The target is a type III toxin-antitoxin system toxin of the ToxN/AbiQ family, from Bacillota.

Target sequence: MEYIAEIHSLSAKFFTDYPHSQYPEIAVKKNRPYSCLLIEYMDDLFICIPFRSHIRHPHAYHFKSSARSQRSQSGLDYTKSILIKDNAYIDATVPALVDQDEYKETMVNLPRIVQEVFSYISDYRDDLNEVRKLHPREWQRRYGRSTLPYFESFLRNTSASE

Starting nanobody sequence: QVQLQESGGGLVQPGGSLRLSCAASGSTSDRNSMGWYRQTPGNQRELVATIVFEIFIFYADSLKGRFTISRENAENTVYLQMNSLKPEDTAIYYCKYERLLSYRKYEEYWGQGTQVTVSS

The structures and binding effects described here, however plausible, are computed predictions rather than measurements.

## Step 1: V52→K and I57→W

In the binder's CDR2, V52 rests against target P111 and Q115, and I57 against target M1. Do these replacements give better predicted affinity than the starting design has?

No, far poorer, so the start remains the working design. The variant cannot be placed reliably, perhaps because a long, charged lysine fits badly where valine sat.

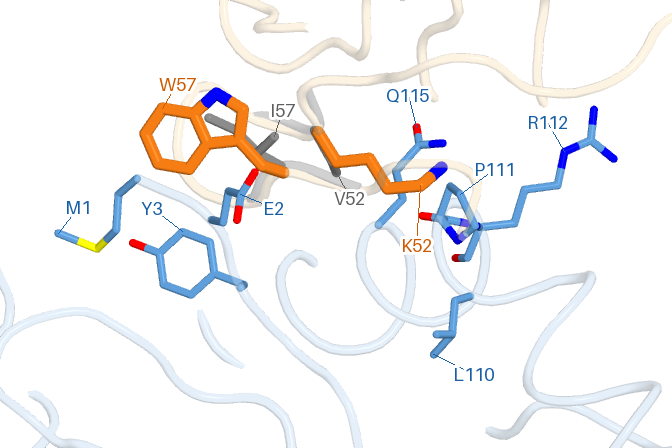
V52→K and I57→W are overlaid on the earlier pose near target M1, P111 and Q115, with old side chains gray, new ones orange and target residues blue. Each close-up shows one of several predicted models, with close polar atoms joined by dashes; a bond that most other predictions lack is treated as absent in the text.

## Step 2: Y103→F and Y106→M

Consider this CDR3 pair. Y103 touches target P58, while Y106 packs and hydrogen-bonds with target R112 and E116. Does replacing them raise, lower or preserve predicted binding?

It lowers it sharply, and no dependable pose emerges. Losing the ring at 106 is a plausible cause.

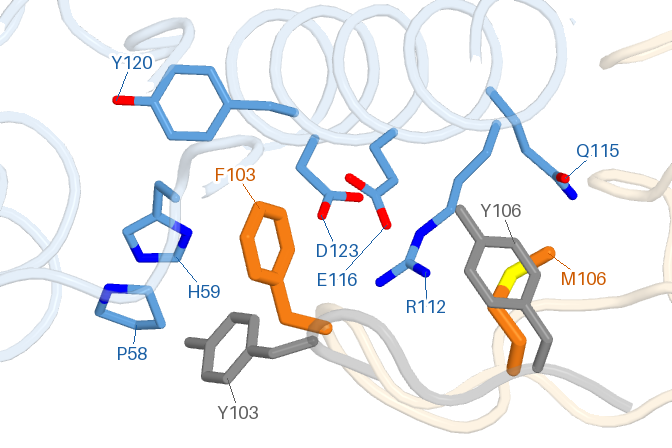
Y103→F and Y106→M appear near target P58, R112 and E116.

## Step 3: R31→E and Y103→F

R31, in CDR1, lies against target S122 and forms salt bridges with D123 and D126; binder Y103 meets target P58. Would these replacements be expected to mature affinity?

No, predicted affinity erodes badly. The pose is uncertain, but the target's aspartates would probably repel a glutamate.

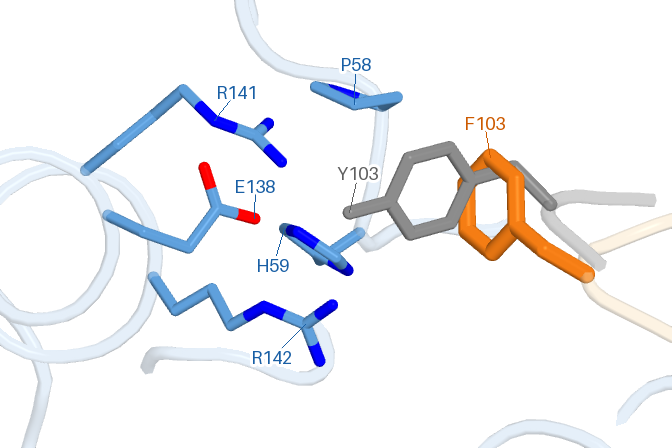
Y103→F is shown with target P58 and H59.

## Step 4: R99→Y and R104→I

In CDR3, R99 only grazes target Q115, and R104 skims target A60, H62 and E116. Is this variant predicted to bind more tightly or more loosely?

Neither; it fares about as well, and the working design stays. Y99 brushes target Q115 and I104 brushes target P58, while gains and losses elsewhere appear to cancel.

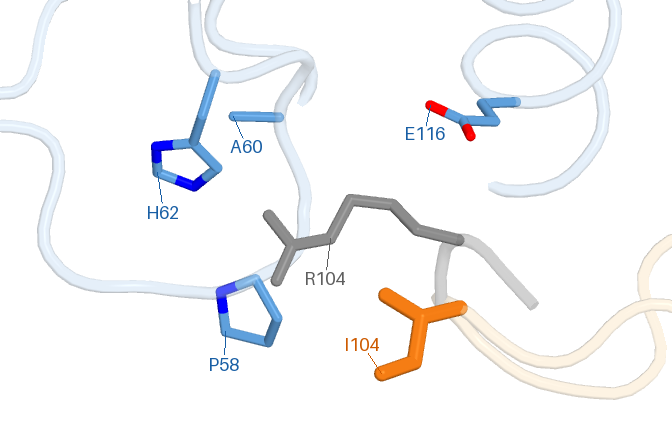
R104→I is shown with target P58, A60, H62 and E116.

## Step 5: K96→R and Y103→L

CDR3's K96 sits near the like charge of target R112, and its Y103 leans on target P58. With these replacements, would the modelled binder hold on more firmly?

No, less firmly. R96 keeps the positive charge, and L103 packs against target P58 and H59. Binder E98 loses its hydrogen bond to target Q115, and binder E108 its salt bridge to target R112, which may explain the decline.

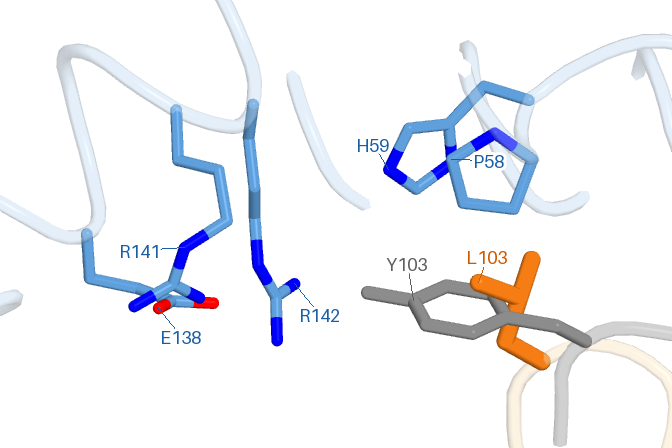
Y103→L appears beside target P58 and H59.

## Step 6: F53→H and L100→P

CDR2's F53 lies against target Q115, F118 and S119, and CDR3's L100 against target E116. Does this pair improve on the working design's predicted affinity?

No, it falls far short, without a trustworthy pose. Histidine may be too polar for this patch, or proline may distort CDR3.

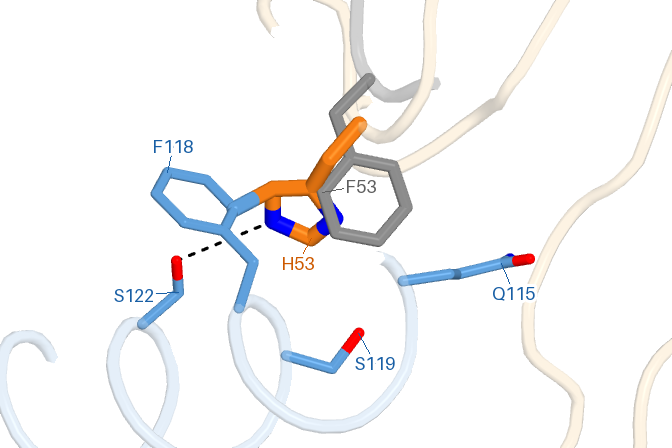
F53→H is shown with target Q115, F118, S119 and S122.

## Step 7: F58→I and Y106→F

Consider two aromatic residues: CDR2's F58 covers target L110, P111 and V114, while CDR3's Y106 packs and hydrogen-bonds with target R112 and E116. Do the replacements raise, lower or preserve computed binding?

They raise it, and both enter the working design. I58 keeps target L110 and P111, while F106 gives up the hydrogen bonds and lies along target R112, Q115 and E116. Packing against this helix may matter more than the hydroxyl does, though neither replacement is tested alone.

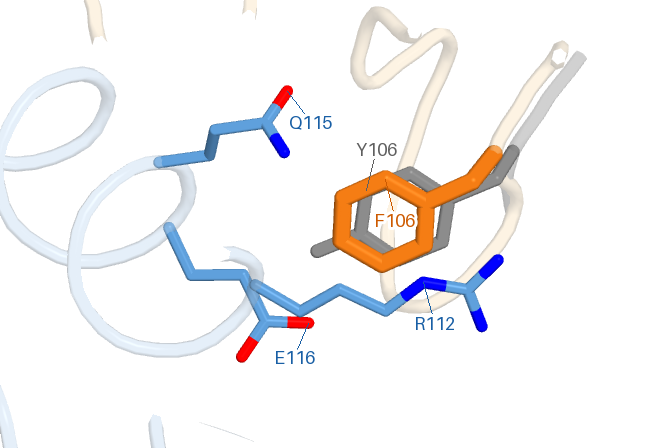
Y106→F appears with target R112, Q115 and E116.

## Step 8: Y103→N and E108→W

In CDR3, Y103 touches target P58 and E108 forms a salt bridge with target R112. Would this change count as affinity-maturing in the model?

No, predicted affinity stays about flat, and neither replacement is kept. N103 has no lasting contact and W108 only skims target R112, suggesting that both old contacts are dispensable.

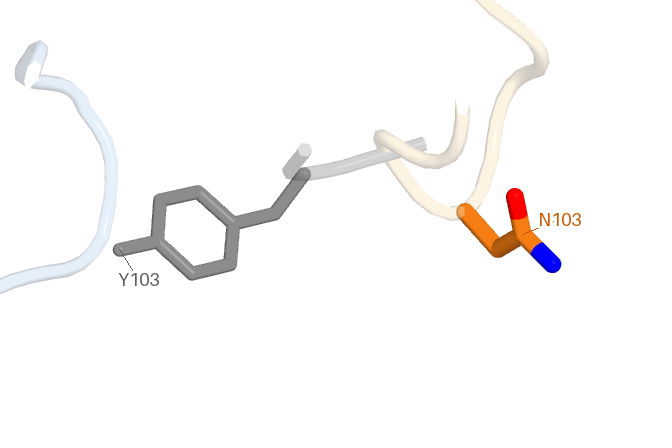
Y103→N is shown with the old binder overlaid on the new pose and no target residue near enough to draw.

## Step 9: I55→L and L100→R

CDR2's I55 nestles against target Y41 and F118, and CDR3's L100 against target E116. Is tighter or looser binding predicted?

Much looser, and no reliable pose is found. Arginine could in principle pair with target E116, but its length, or leucine's different branching, may spoil the fit.

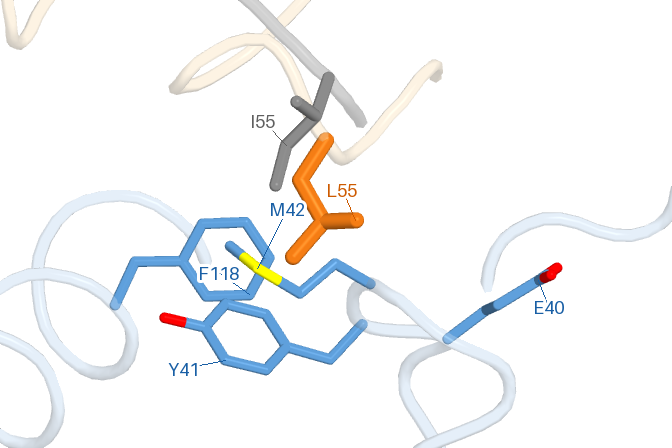
I55→L is overlaid on the earlier pose near target Y41 and F118.

## Step 10: I57→K and Y103→I

CDR2's I57 now just brushes target I4, while CDR3's Y103 rests on target P58. Would the binder be expected to grip more firmly with this pair?

Yes, the predicted grip is firmer, and both join the working design. K57 grazes target M1 and Y3, and I103 keeps the contact with target P58. Binder R104 gains a hydrogen bond to the P58 backbone, and binder V52 takes over from I55 against target F118, so the benefit may be indirect.

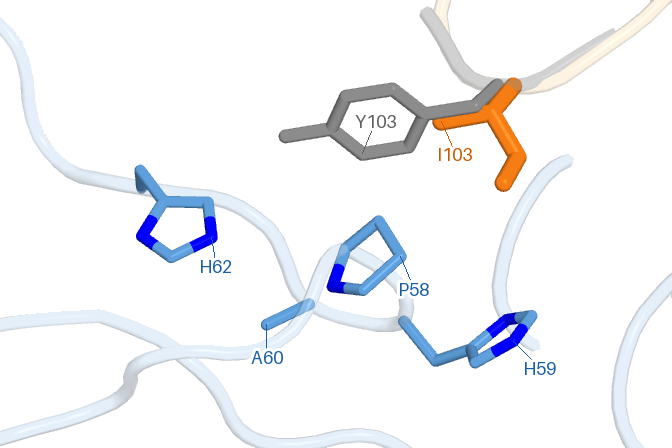
Y103→I appears with target P58, H59, A60 and H62.

## Step 11: V52→W and I58→M

In CDR2, V52 fits against target V114, Q115 and F118, and I58 against target L110 and P111. Do these replacements give better predicted affinity?

No, far poorer, with no credible placement. As in step 1, position 52 may lack room for a large side chain, although a second replacement clouds each case.

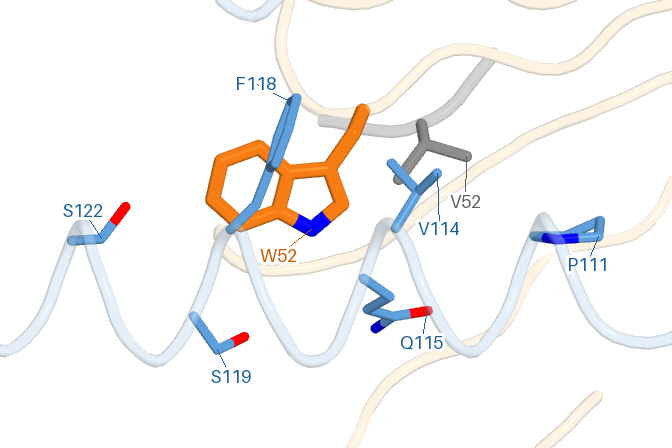
V52→W is shown among target P111, V114, Q115 and F118.

## Step 12: E98→D and F106→Y

Consider CDR3's E98, which forms a salt bridge with target R112 and a hydrogen bond with Q115. Binder F106 lies across those residues and target E116. Does the pair raise, lower or preserve predicted binding?

It lowers it. Y106 regains a hydrogen bond to target E116 but stops packing against Q115, which binder D98 scarcely reaches. Aspartate is probably too short to keep glutamate's bonds.

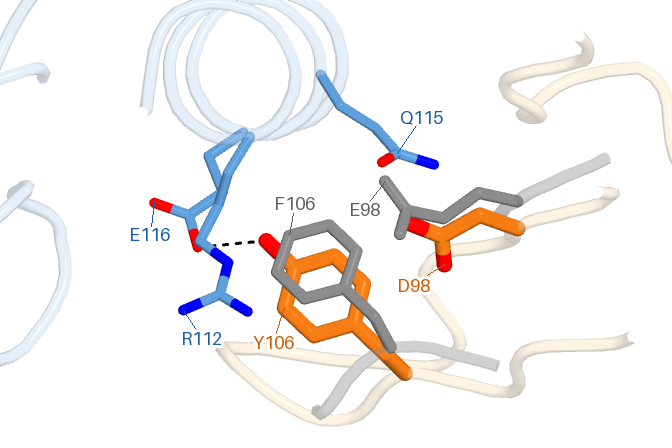
E98→D and F106→Y appear with target R112, Q115 and E116.

## Step 13: E98→T and L100→S

Within CDR3, E98 bonds with target R112 and Q115, while L100 presses on target E116. Would these replacements mature the computed affinity?

No, they erode it severely. T98 only brushes target Q115, and S100 skims target Q115 and S119. Losing a salt bridge and leucine's packing together is a likely reason.

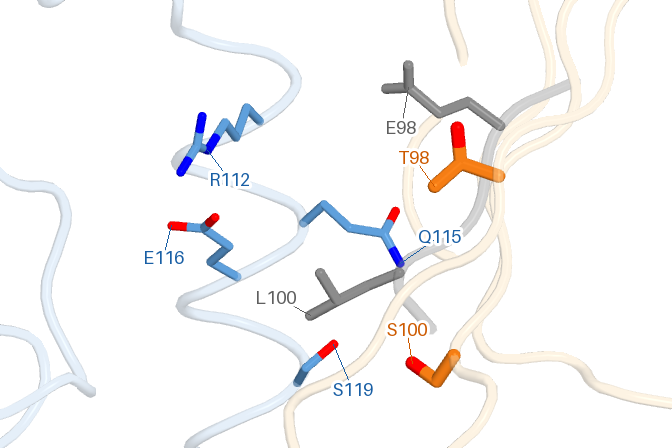
E98→T and L100→S are shown with target R112, Q115, E116 and S119.

## Step 14: R31→N and R99→S

CDR1's R31 pairs with target D123 and D126, while CDR3's R99 hardly meets target Q115. Does the modelled variant bind more tightly or more loosely?

Far more loosely. Both new residues make only glancing contact, and the salt bridges from position 31 disappear. Since position 99 tolerates a change in step 4, the lost charge at 31 is the likelier cause.

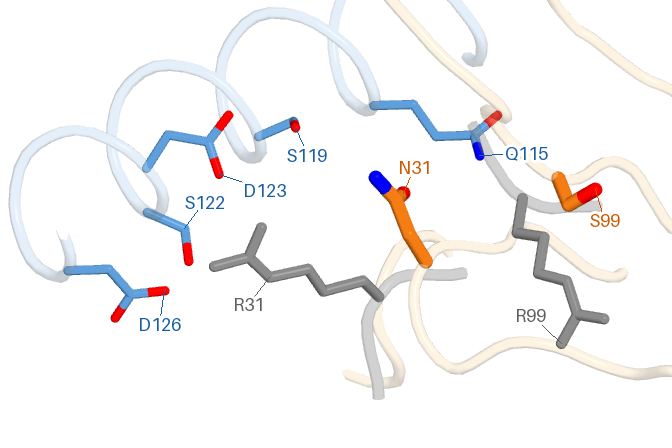
R31→N and R99→S appear with target Q115, S119, D123 and D126.

## Step 15: F53→R and F106→M

CDR2's F53 contacts target Q115, F118 and S119, and CDR3's F106 contacts target R112, Q115 and E116. With both replaced, would the predicted hold be firmer?

No, much less firm. R53 packs against target F118 and hydrogen-bonds to S119, but M106 loses target E116, and binder R31 loses its bridge to target D126. Flat rings seem to suit this helix better than flexible chains.

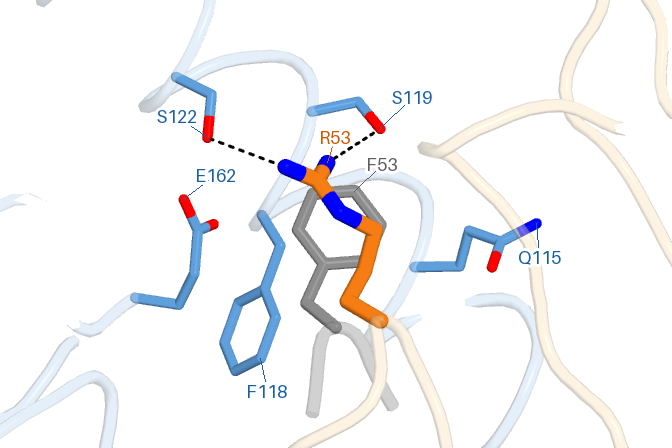
F53→R is shown with target Q115, F118 and S119.

## Step 16: F56→S and R104→S

CDR2's F56 spreads across target Y3, A5, I39, E40, V114 and F118, and CDR3's R104 hydrogen-bonds to the backbone of target P58. Do two serines give better predicted affinity?

No, about equal, and the working design stays. S56 packs only against target F118, S104 grazes target E116, and binder I58 gains target V114. The contacts do not explain why losing so much packing costs so little.

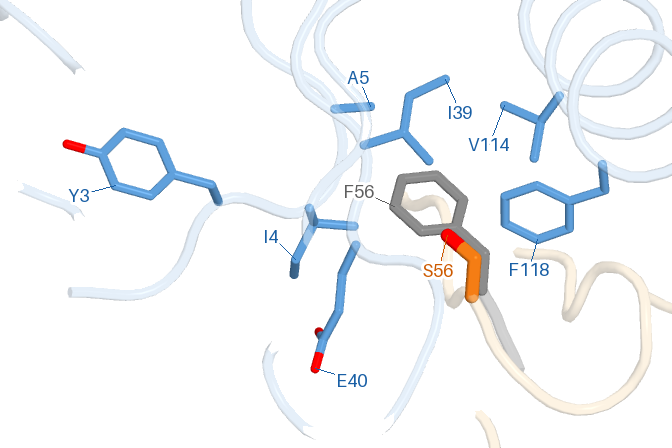
F56→S appears among target Y3, A5, I39, E40, V114 and F118.

## What this target wants

The best design comes from step 10 and carries I57→K, F58→I, Y103→I and Y106→F. It is predicted to bind far better than the start, with a confidently modelled interface.

Final sequence: QVQLQESGGGLVQPGGSLRLSCAASGSTSDRNSMGWYRQTPGNQRELVATIVFEIFKIYADSLKGRFTISRENAENTVYLQMNSLKPEDTAIYYCKYERLLSIRKFEEYWGQGTQVTVSS

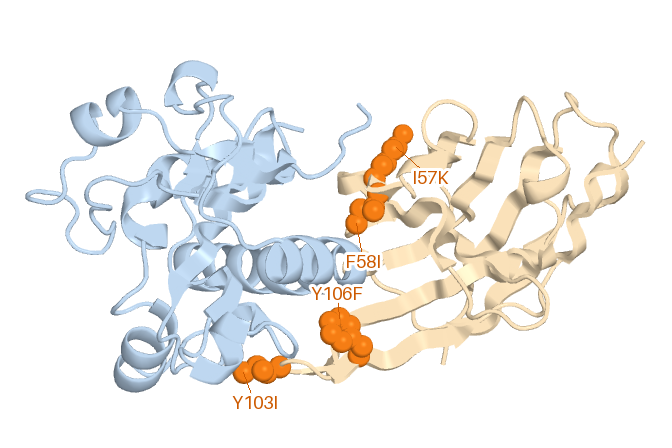
The whole final complex shows the target in pale blue, the binder in pale orange and the side chains that differ from the start as orange spheres.

The predictions favor a binder that follows the target's helix from L110 to D126 and complements its charges. Binder R31 supplies a positive charge for target D123 and D126, and binder E98 an acid long enough to reach target R112 and Q115.

Along that helix, they favor nonpolar binder side chains: a small valine at 52, phenylalanines at 53 and 106, isoleucine at 58 and leucine at 100. Nearby, binder I55 meets target Y41. Binder K57 and I103 are favored as a pair, while positions 56, 99, 103, 104 and 108 each tolerate at least one replacement.

The predictions argue against bulk at binder position 52, removing the charge at 31, shortening 98, putting polar residues at 53 or 100, or losing the ring at 106. Because every step changes two residues, each of these single-position lessons remains an inference.